Designing a minibinder for a bacterial mitomycin resistance protein

The target is a bacterial mitomycin resistance protein, possibly a single domain of it, and the binder has 67 residues. Every structure and outcome here is computed, with no binding measurements behind it.

Target sequence: MAESTRRLGDLISIGPAMLRDFELLRIRSVVQLARQNPERMYSTLNRLTGKRQDPCVLDTFCAAVAQAKNPRLPAEQCAWWYWSKKRKTGKK

Starting binder: SSSDFFDAEEVANYAGRNAESEEEIETPSPKLMKALGKEAAEELVKKLGEEKAKELIKKAYKKYKAQ

In silico complex, binder last:
Amino acid sequence: MAESTRRLGDLISIGPAMLRDFELLRIRSVVQLARQNPERMYSTLNRLTGKRQDPCVLDTFCAAVAQAKNPRLPAEQCAWWYWSKKRKTGKK
Amino acid sequence: SSSDFFDAEEVANYAGRNAESEEEIETPSPKLMKALGKEAAEELVKKLGEEKAKELIKKAYKKYKAQ
Repeated sequence: MAESTRRLGDLISIGPAMLRDFELLRIRSVVQLARQNPERMYSTLNRLTGKRQDPCVLDTFCAAVAQAKNPRLPAEQCAWWYWSKKRKTGKK
Repeated sequence: SSSDFFDAEEVANYAGRNAESEEEIETPSPKLMKALGKEAAEELVKKLGEEKAKELIKKAYKKYKAQ
């Protein structure tokens, strides 16, 4: 797929639930996603839904934003699980 | 090791949130596996066994569908 034509659903770790979250956040394109801050996305989603989302949602936002910024991101970093481990170790 | 950071409920919740049917959980589609990730899925099965992993994911799925 051409790098400039990637859809949000083309991203690794992004399934139907995350696409709905992007709709709530009014994020509609990979270019727009690349400008986002994952922690702000998470806090905004919690506010909009009125409940604290599972932390894996934040991990997935990290994976999504990283992929949006770098179409050649190593496969390991495209997985939300990588970001989950990074969060749990306290490394940034 | 990945087991030091493993949270079965967190992984199962994520998978259940992204599943579109119980059949998809029984026979995971490429779309579900893309969302969940191979490493997380393998660790869940390693820790619980395939049957219990699917049961936990289905429980989460039903919870999210009832909301």

The target site is mostly helical and joins three stretches: Ile12 to Asp21, Lys51 to Thr60, and Trp80 to Thr89. All changes are made in the binder, and each candidate is built from and compared with the best design so far.

1. Q: What does p.Phe5Asp/p.Thr27Gly/p.Ala40Val do? A: Predicted affinity is about level, so the starting design stays. Binder loop residue Phe5 lies against target Lys85, Lys88 and Thr89, whereas Asp5 only grazes Lys88. Val40 keeps alanine's contact with target Trp81, and position 27 makes no lasting contact. A negative charge near lysines may offset the lost packing.

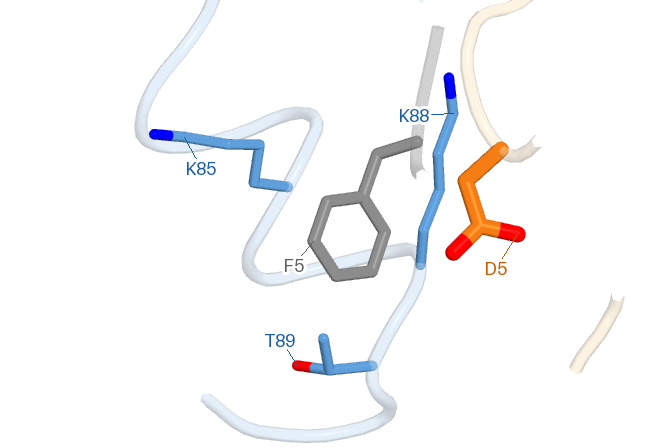
The change p.Phe5Asp near target Lys85, Lys88 and Thr89, with the old side chain gray, the new one orange and target residues blue. Only one of the repeated predictions is pictured each time, with dashes for its possible hydrogen bonds; the description keeps to bonds found in a majority of the models.

2. Q: How does p.Lys34Leu/p.Ala40Asp fare? A: Predicted affinity falls sharply, and no reliable complex emerges. Binder Lys34, in helix 3, had hydrogen-bonded to the backbone of target Gly9 and Leu11, which leucine's side chain cannot do. Asp40 would put a charge against target Trp81. Either could be responsible.

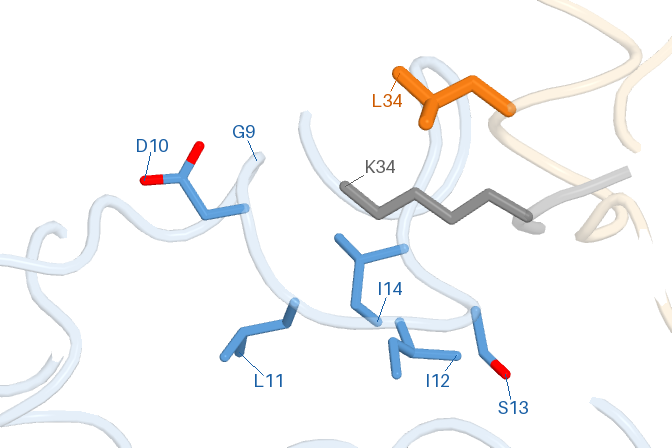
The change p.Lys34Leu beside target Gly9 to Ile14.

3. Q: And p.Ser2Asp/p.Glu24Asn? A: Predicted binding is essentially unchanged, and neither change is kept. Binder Ser2 only brushes target Trp81, while Asp2 rests on it and forms a salt bridge with target Lys85. Position 24 has no steady partner, and binder Glu20 leaves target Pro16. An extra salt bridge need not bring a net gain.

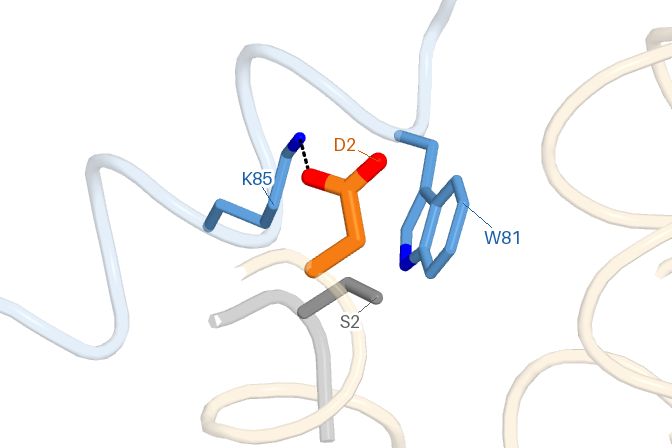
The change p.Ser2Asp near target Trp81 and Lys85.

4. Q: What follows from p.Arg17Tyr/p.Lys34Leu/p.Ala40Asn? A: The candidate is predicted to bind far more weakly, with no dependable pose. Tyrosine cannot replace the salt bridge from binder Arg17, in helix 1, to target Asp21. Leu34 again comes with a polar residue at 40, so their effects remain entangled.

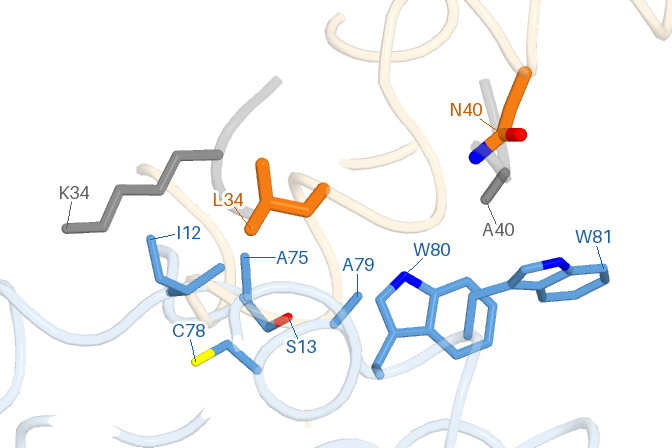
The changes p.Lys34Leu/p.Ala40Asn laid onto the earlier pose, near target Ile12, Ser13, Trp80 and Trp81.

5. Q: Where does p.Ala35Arg/p.Leu36Lys lead? A: It scores below the best design so far, and its placement is uncertain. Binder Ala35 sits at the fringe of target Ser13, Gly15 and Trp80, and Leu36 makes a backbone hydrogen bond to Trp80. Two long, charged side chains may disturb this close approach of helix 3.

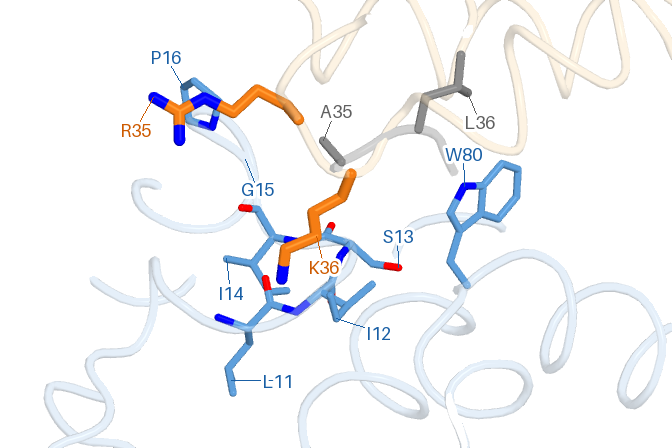
The changes p.Ala35Arg/p.Leu36Lys laid onto the earlier pose, near target Ser13, Gly15 and Trp80.

6. Q: What about p.Glu10Lys/p.Glu39Gln? A: The pair is predicted to impair binding severely, leaving no trustworthy pose. Binder Glu10 had formed salt bridges with target Arg87 and Lys88, despite nearby Asp59, and binder Glu39 with target Lys85. Reversing one charge and removing the other probably spoils the match with this basic patch.

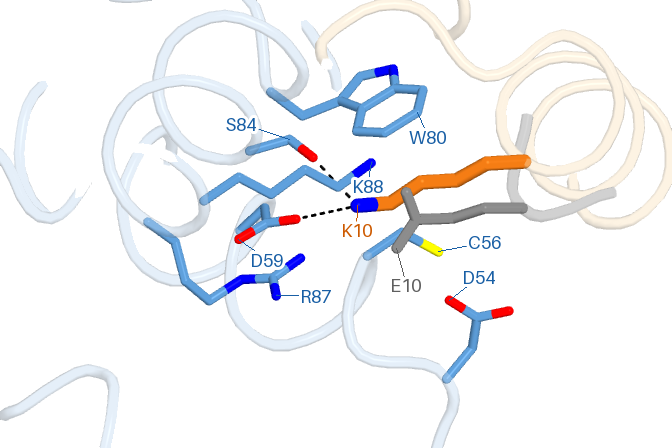
The change p.Glu10Lys near target Asp59, Arg87 and Lys88.

7. Q: How does p.Phe5Ile/p.Arg17Val compare? A: It scores far below the best design so far, without a credible pose. Valine has neither the reach nor the charge to pair with target Asp21. Since binder position 5 accepted aspartate earlier, losing Arg17 is the likelier cause, though this is not isolated.

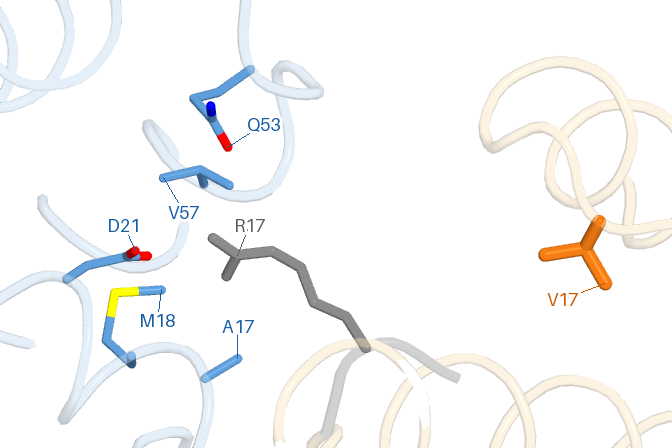
The change p.Arg17Val laid onto the earlier pose, near target Ala17, Asp21 and Val57.

8. Q: What does p.Leu44Met/p.Glu50Lys bring? A: Predicted affinity rises, and this becomes the best design so far. These binder positions, in helices 4 and 5, have no steady target contact before or after. The contacts do not explain the gain, though an effect on the binder's own fold is possible.

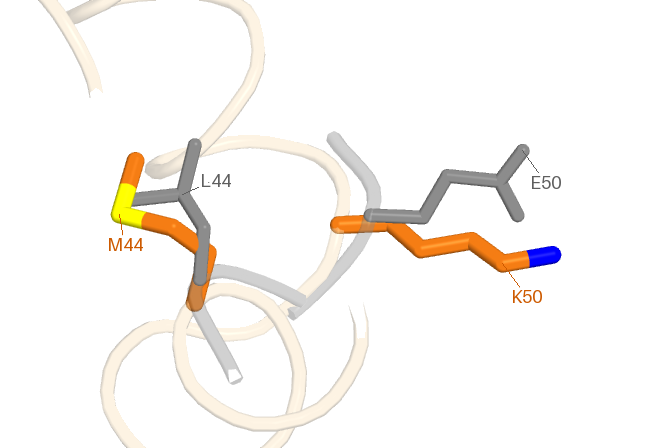
The changes p.Leu44Met/p.Glu50Lys, with no target residue close enough to be drawn.

9. Q: And p.Asp4Glu/p.Asn18Trp/p.Pro28Gly? A: The candidate is predicted to bind much more tightly, and all three changes carry forward. Binder Asn18, in helix 1, was only skimming target Gly15 and Pro16; Trp18 settles against Gly15. Glycine has no side chain, so it plausibly leaves room for a broad ring against the backbone. Binder Glu10 also gains target Pro55 and loses a hydrogen bond to Ser84. Positions 4 and 28 make no steady contact but may share the credit.

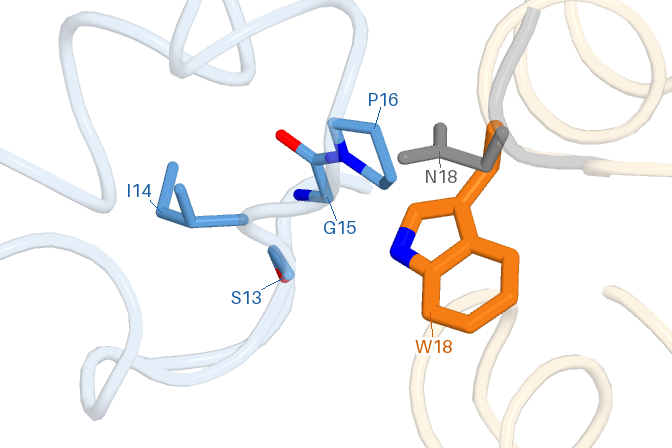
The change p.Asn18Trp beside target Ser13, Ile14, Gly15 and Pro16.

10. Q: What happens with p.Glu20Met/p.Glu39Leu/p.Gln67Asp? A: Predicted affinity falls. Binder Met20 keeps the contact with target Pro16, and Asp67 turns a hydrogen bond with target Lys51 into a salt bridge. Binder Leu39 stays on target Trp81 but gives up the salt bridge to Lys85, a loss that may outweigh the new pairing.

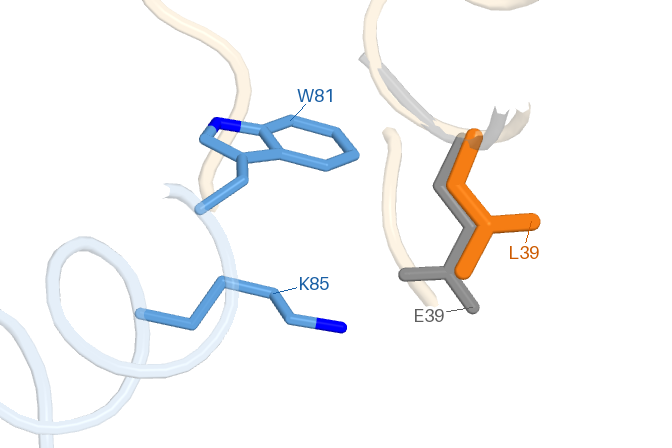
The change p.Glu39Leu near target Trp81 and Lys85.

11. Q: How does p.Ala35Ile/p.Tyr64Lys fare? A: It is predicted to bind far more weakly. Binder Ile35, like alanine, only grazes target Trp80, and Lys64 loses tyrosine's faint contact with target Asp54. Binder Glu10 and Glu20 slip off target Pro55 and Pro16, respectively. Such small direct losses suggest an indirect effect on fold or fit.

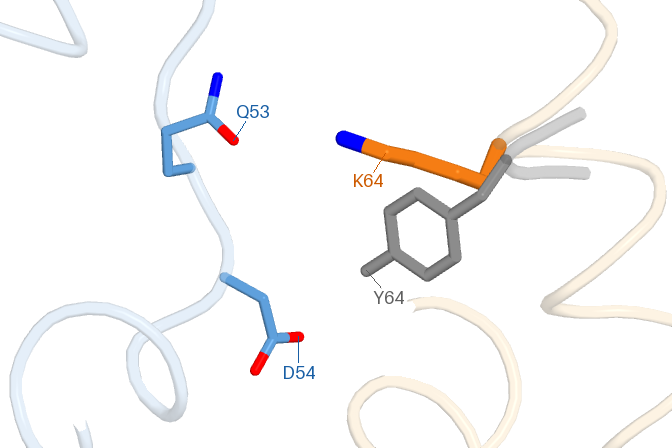
The change p.Tyr64Lys near target Gln53 and Asp54.

12. Q: What comes of p.Phe5Trp/p.Glu20Arg/p.Tyr64Leu? A: Predicted affinity drops steeply. Binder Trp5 keeps the backbone hydrogen bond to target Lys88 but packs only against Lys85, and binder Phe6 loses target Trp81. The larger ring may displace this loop. Binder Arg20 still meets target Pro16, while Leu64 just brushes target Ala17; either change could also contribute.

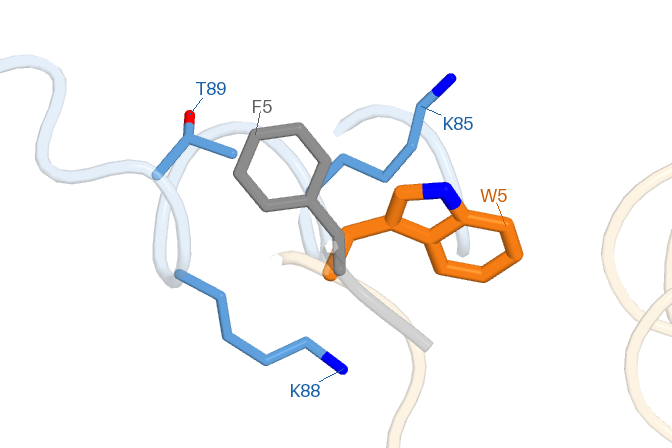
The change p.Phe5Trp near target Lys85, Lys88 and Thr89.

13. Q: And p.Phe5Met/p.Lys34Arg/p.Ala40Gly? A: The set is predicted to impair binding greatly. Binder Met5 retains target Lys88 and Thr89 but loses Lys85, and Arg34 drops what is by now a faint contact with target Ile12. Gly40 removes the methyl group that rested on target Trp81 and may also loosen helix 4.

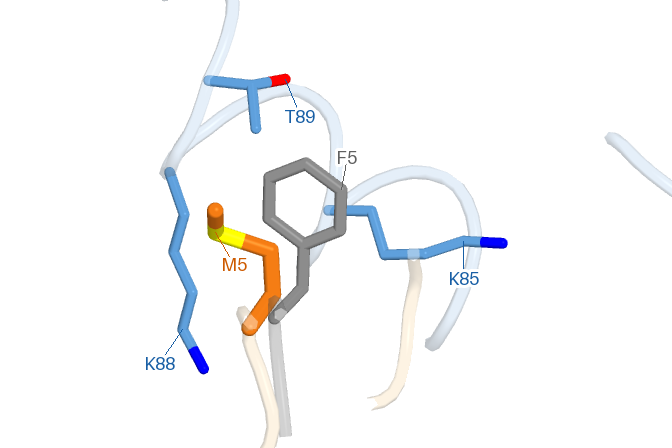
The change p.Phe5Met near target Lys85, Lys88 and Thr89.

14. Q: What does p.Tyr14Glu/p.Glu39Met do? A: Predicted affinity falls a long way, and the pose becomes unreliable. Binder Tyr14 had hydrogen-bonded to the backbone of target Ser13 and nestled against Cys56 and Trp80. Glutamate probably suits this partly nonpolar spot poorly, and Met39 cannot form a salt bridge with target Lys85.

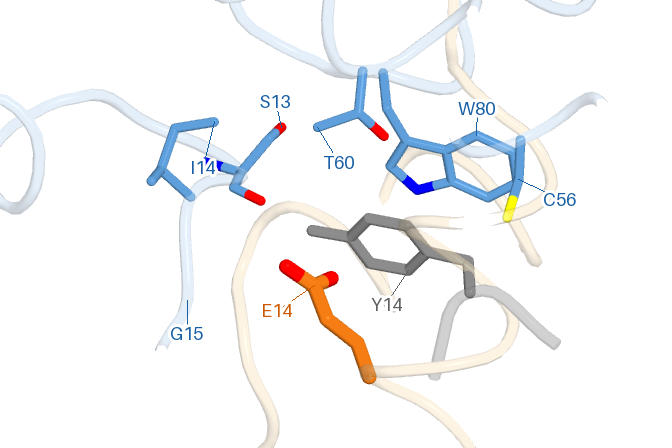
The change p.Tyr14Glu laid onto the earlier pose, near target Ser13, Cys56 and Trp80.

15. Q: Where does p.Leu36Glu/p.Tyr64Leu stand? A: It scores far below the best design so far, with no convincing complex. Binder Leu36 bonds to target Trp80 through its backbone, which glutamate also has, so a charge here may instead upset local packing. Losing binder Tyr64 is another suspect, as it accompanies large declines elsewhere.

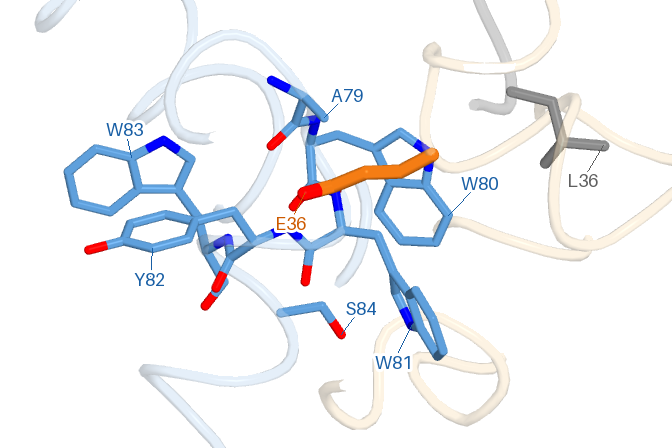
The change p.Leu36Glu laid onto the earlier pose, near target Ala79, Trp80 and Trp81.

16. Q: What about p.Glu10Ile/p.Gln67Ala? A: The candidate is predicted to bind much more weakly. Binder Ile10 packs against target Pro55, Cys56 and Trp80 but forfeits the salt bridges to Arg87 and Lys88. Binder Phe5 lets go of target Lys85 and Lys88, and Ala67 loses the hydrogen bond to target Lys51. Added nonpolar contact apparently cannot cover these losses.

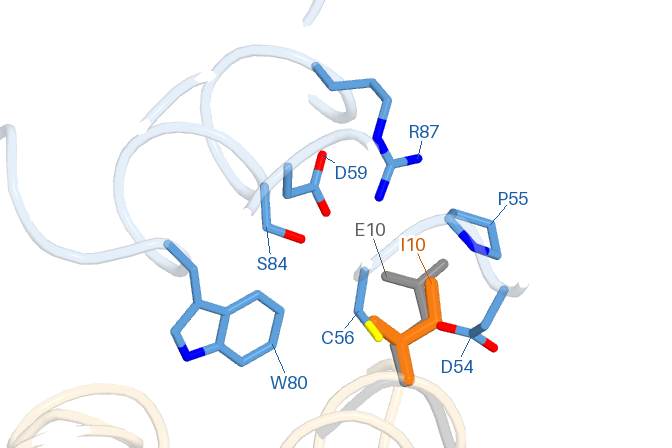
The change p.Glu10Ile near target Pro55, Cys56, Trp80 and Arg87.

17. Q: How does p.Tyr14Lys/p.Glu43Leu compare? A: Predicted affinity falls. Binder Lys14 still hydrogen-bonds to target Ser13, without packing on it, keeps Cys56 and Trp80, and adds a hydrogen bond to Thr60. Binder Leu43 newly reaches target Trp81. These gains do not explain the decline; perhaps a flexible chain fills tyrosine's place less well than a ring.

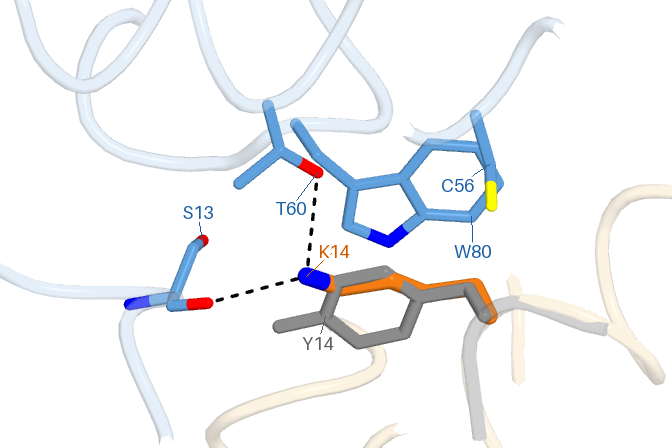
The change p.Tyr14Lys near target Ser13, Cys56, Thr60 and Trp80.

18. Q: What follows from p.Glu20Ala/p.Ala40Pro/p.Glu43Arg? A: It is predicted to impair binding heavily. Binder Ala20 hardly reaches target Pro16, and Arg43, like glutamate, has no steady partner. Binder Pro40 still touches target Trp81, but neighboring Glu39 no longer packs there, possibly because proline distorts helix 4.

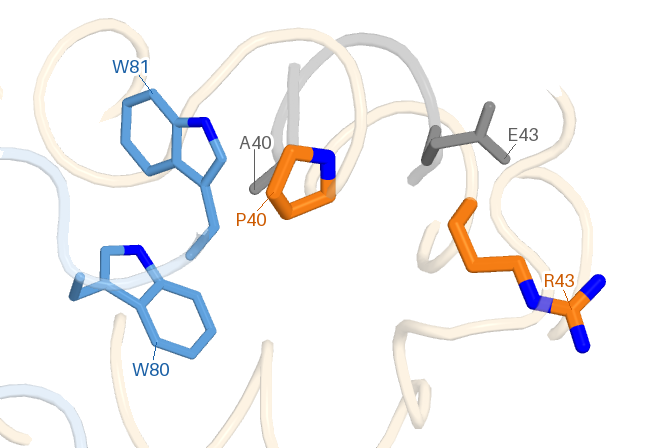
The changes p.Ala40Pro/p.Glu43Arg near target Trp80 and Trp81.

The best design overall is candidate 9, carrying p.Asp4Glu/p.Asn18Trp/p.Pro28Gly/p.Leu44Met/p.Glu50Lys. It is predicted to bind far more tightly than the starting design, with a confidently modelled interface.

Final binder: SSSEFFDAEEVANYAGRWAESEEEIETGSPKLMKALGKEAAEEMVKKLGKEKAKELIKKAYKKYKAQ

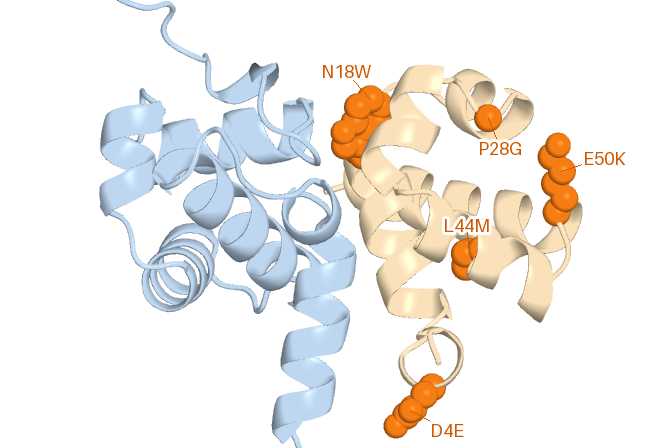
The whole final complex, with the target pale blue, the binder pale orange and side chains that differ from the start as orange spheres.

What does this target want? Because changes came in groups, each preference is an inference. The predictions favor a binder whose helix 1 carries much of the interface: acidic Glu10 facing target Arg87 and Lys88, aromatic Tyr14 against target Cys56 and Trp80, basic Arg17 paired with target Asp21, and broad Trp18 over target Gly15. Around target Trp80 and Trp81, they favor nonpolar binder Phe6, Val11 and Leu36, alanine or valine at 40, and acidic Glu39 reaching target Lys85.

They disfavor removing those salt bridges, placing charges at binder positions 14 or 36, enlarging Ala35, replacing Tyr64, and putting glycine, proline or a polar residue at 40. Binder position 5 tolerates aspartate, but no tested replacement comes with a gain over phenylalanine. Extra contacts alone do not ensure tighter predicted binding, and positions away from the interface can matter too.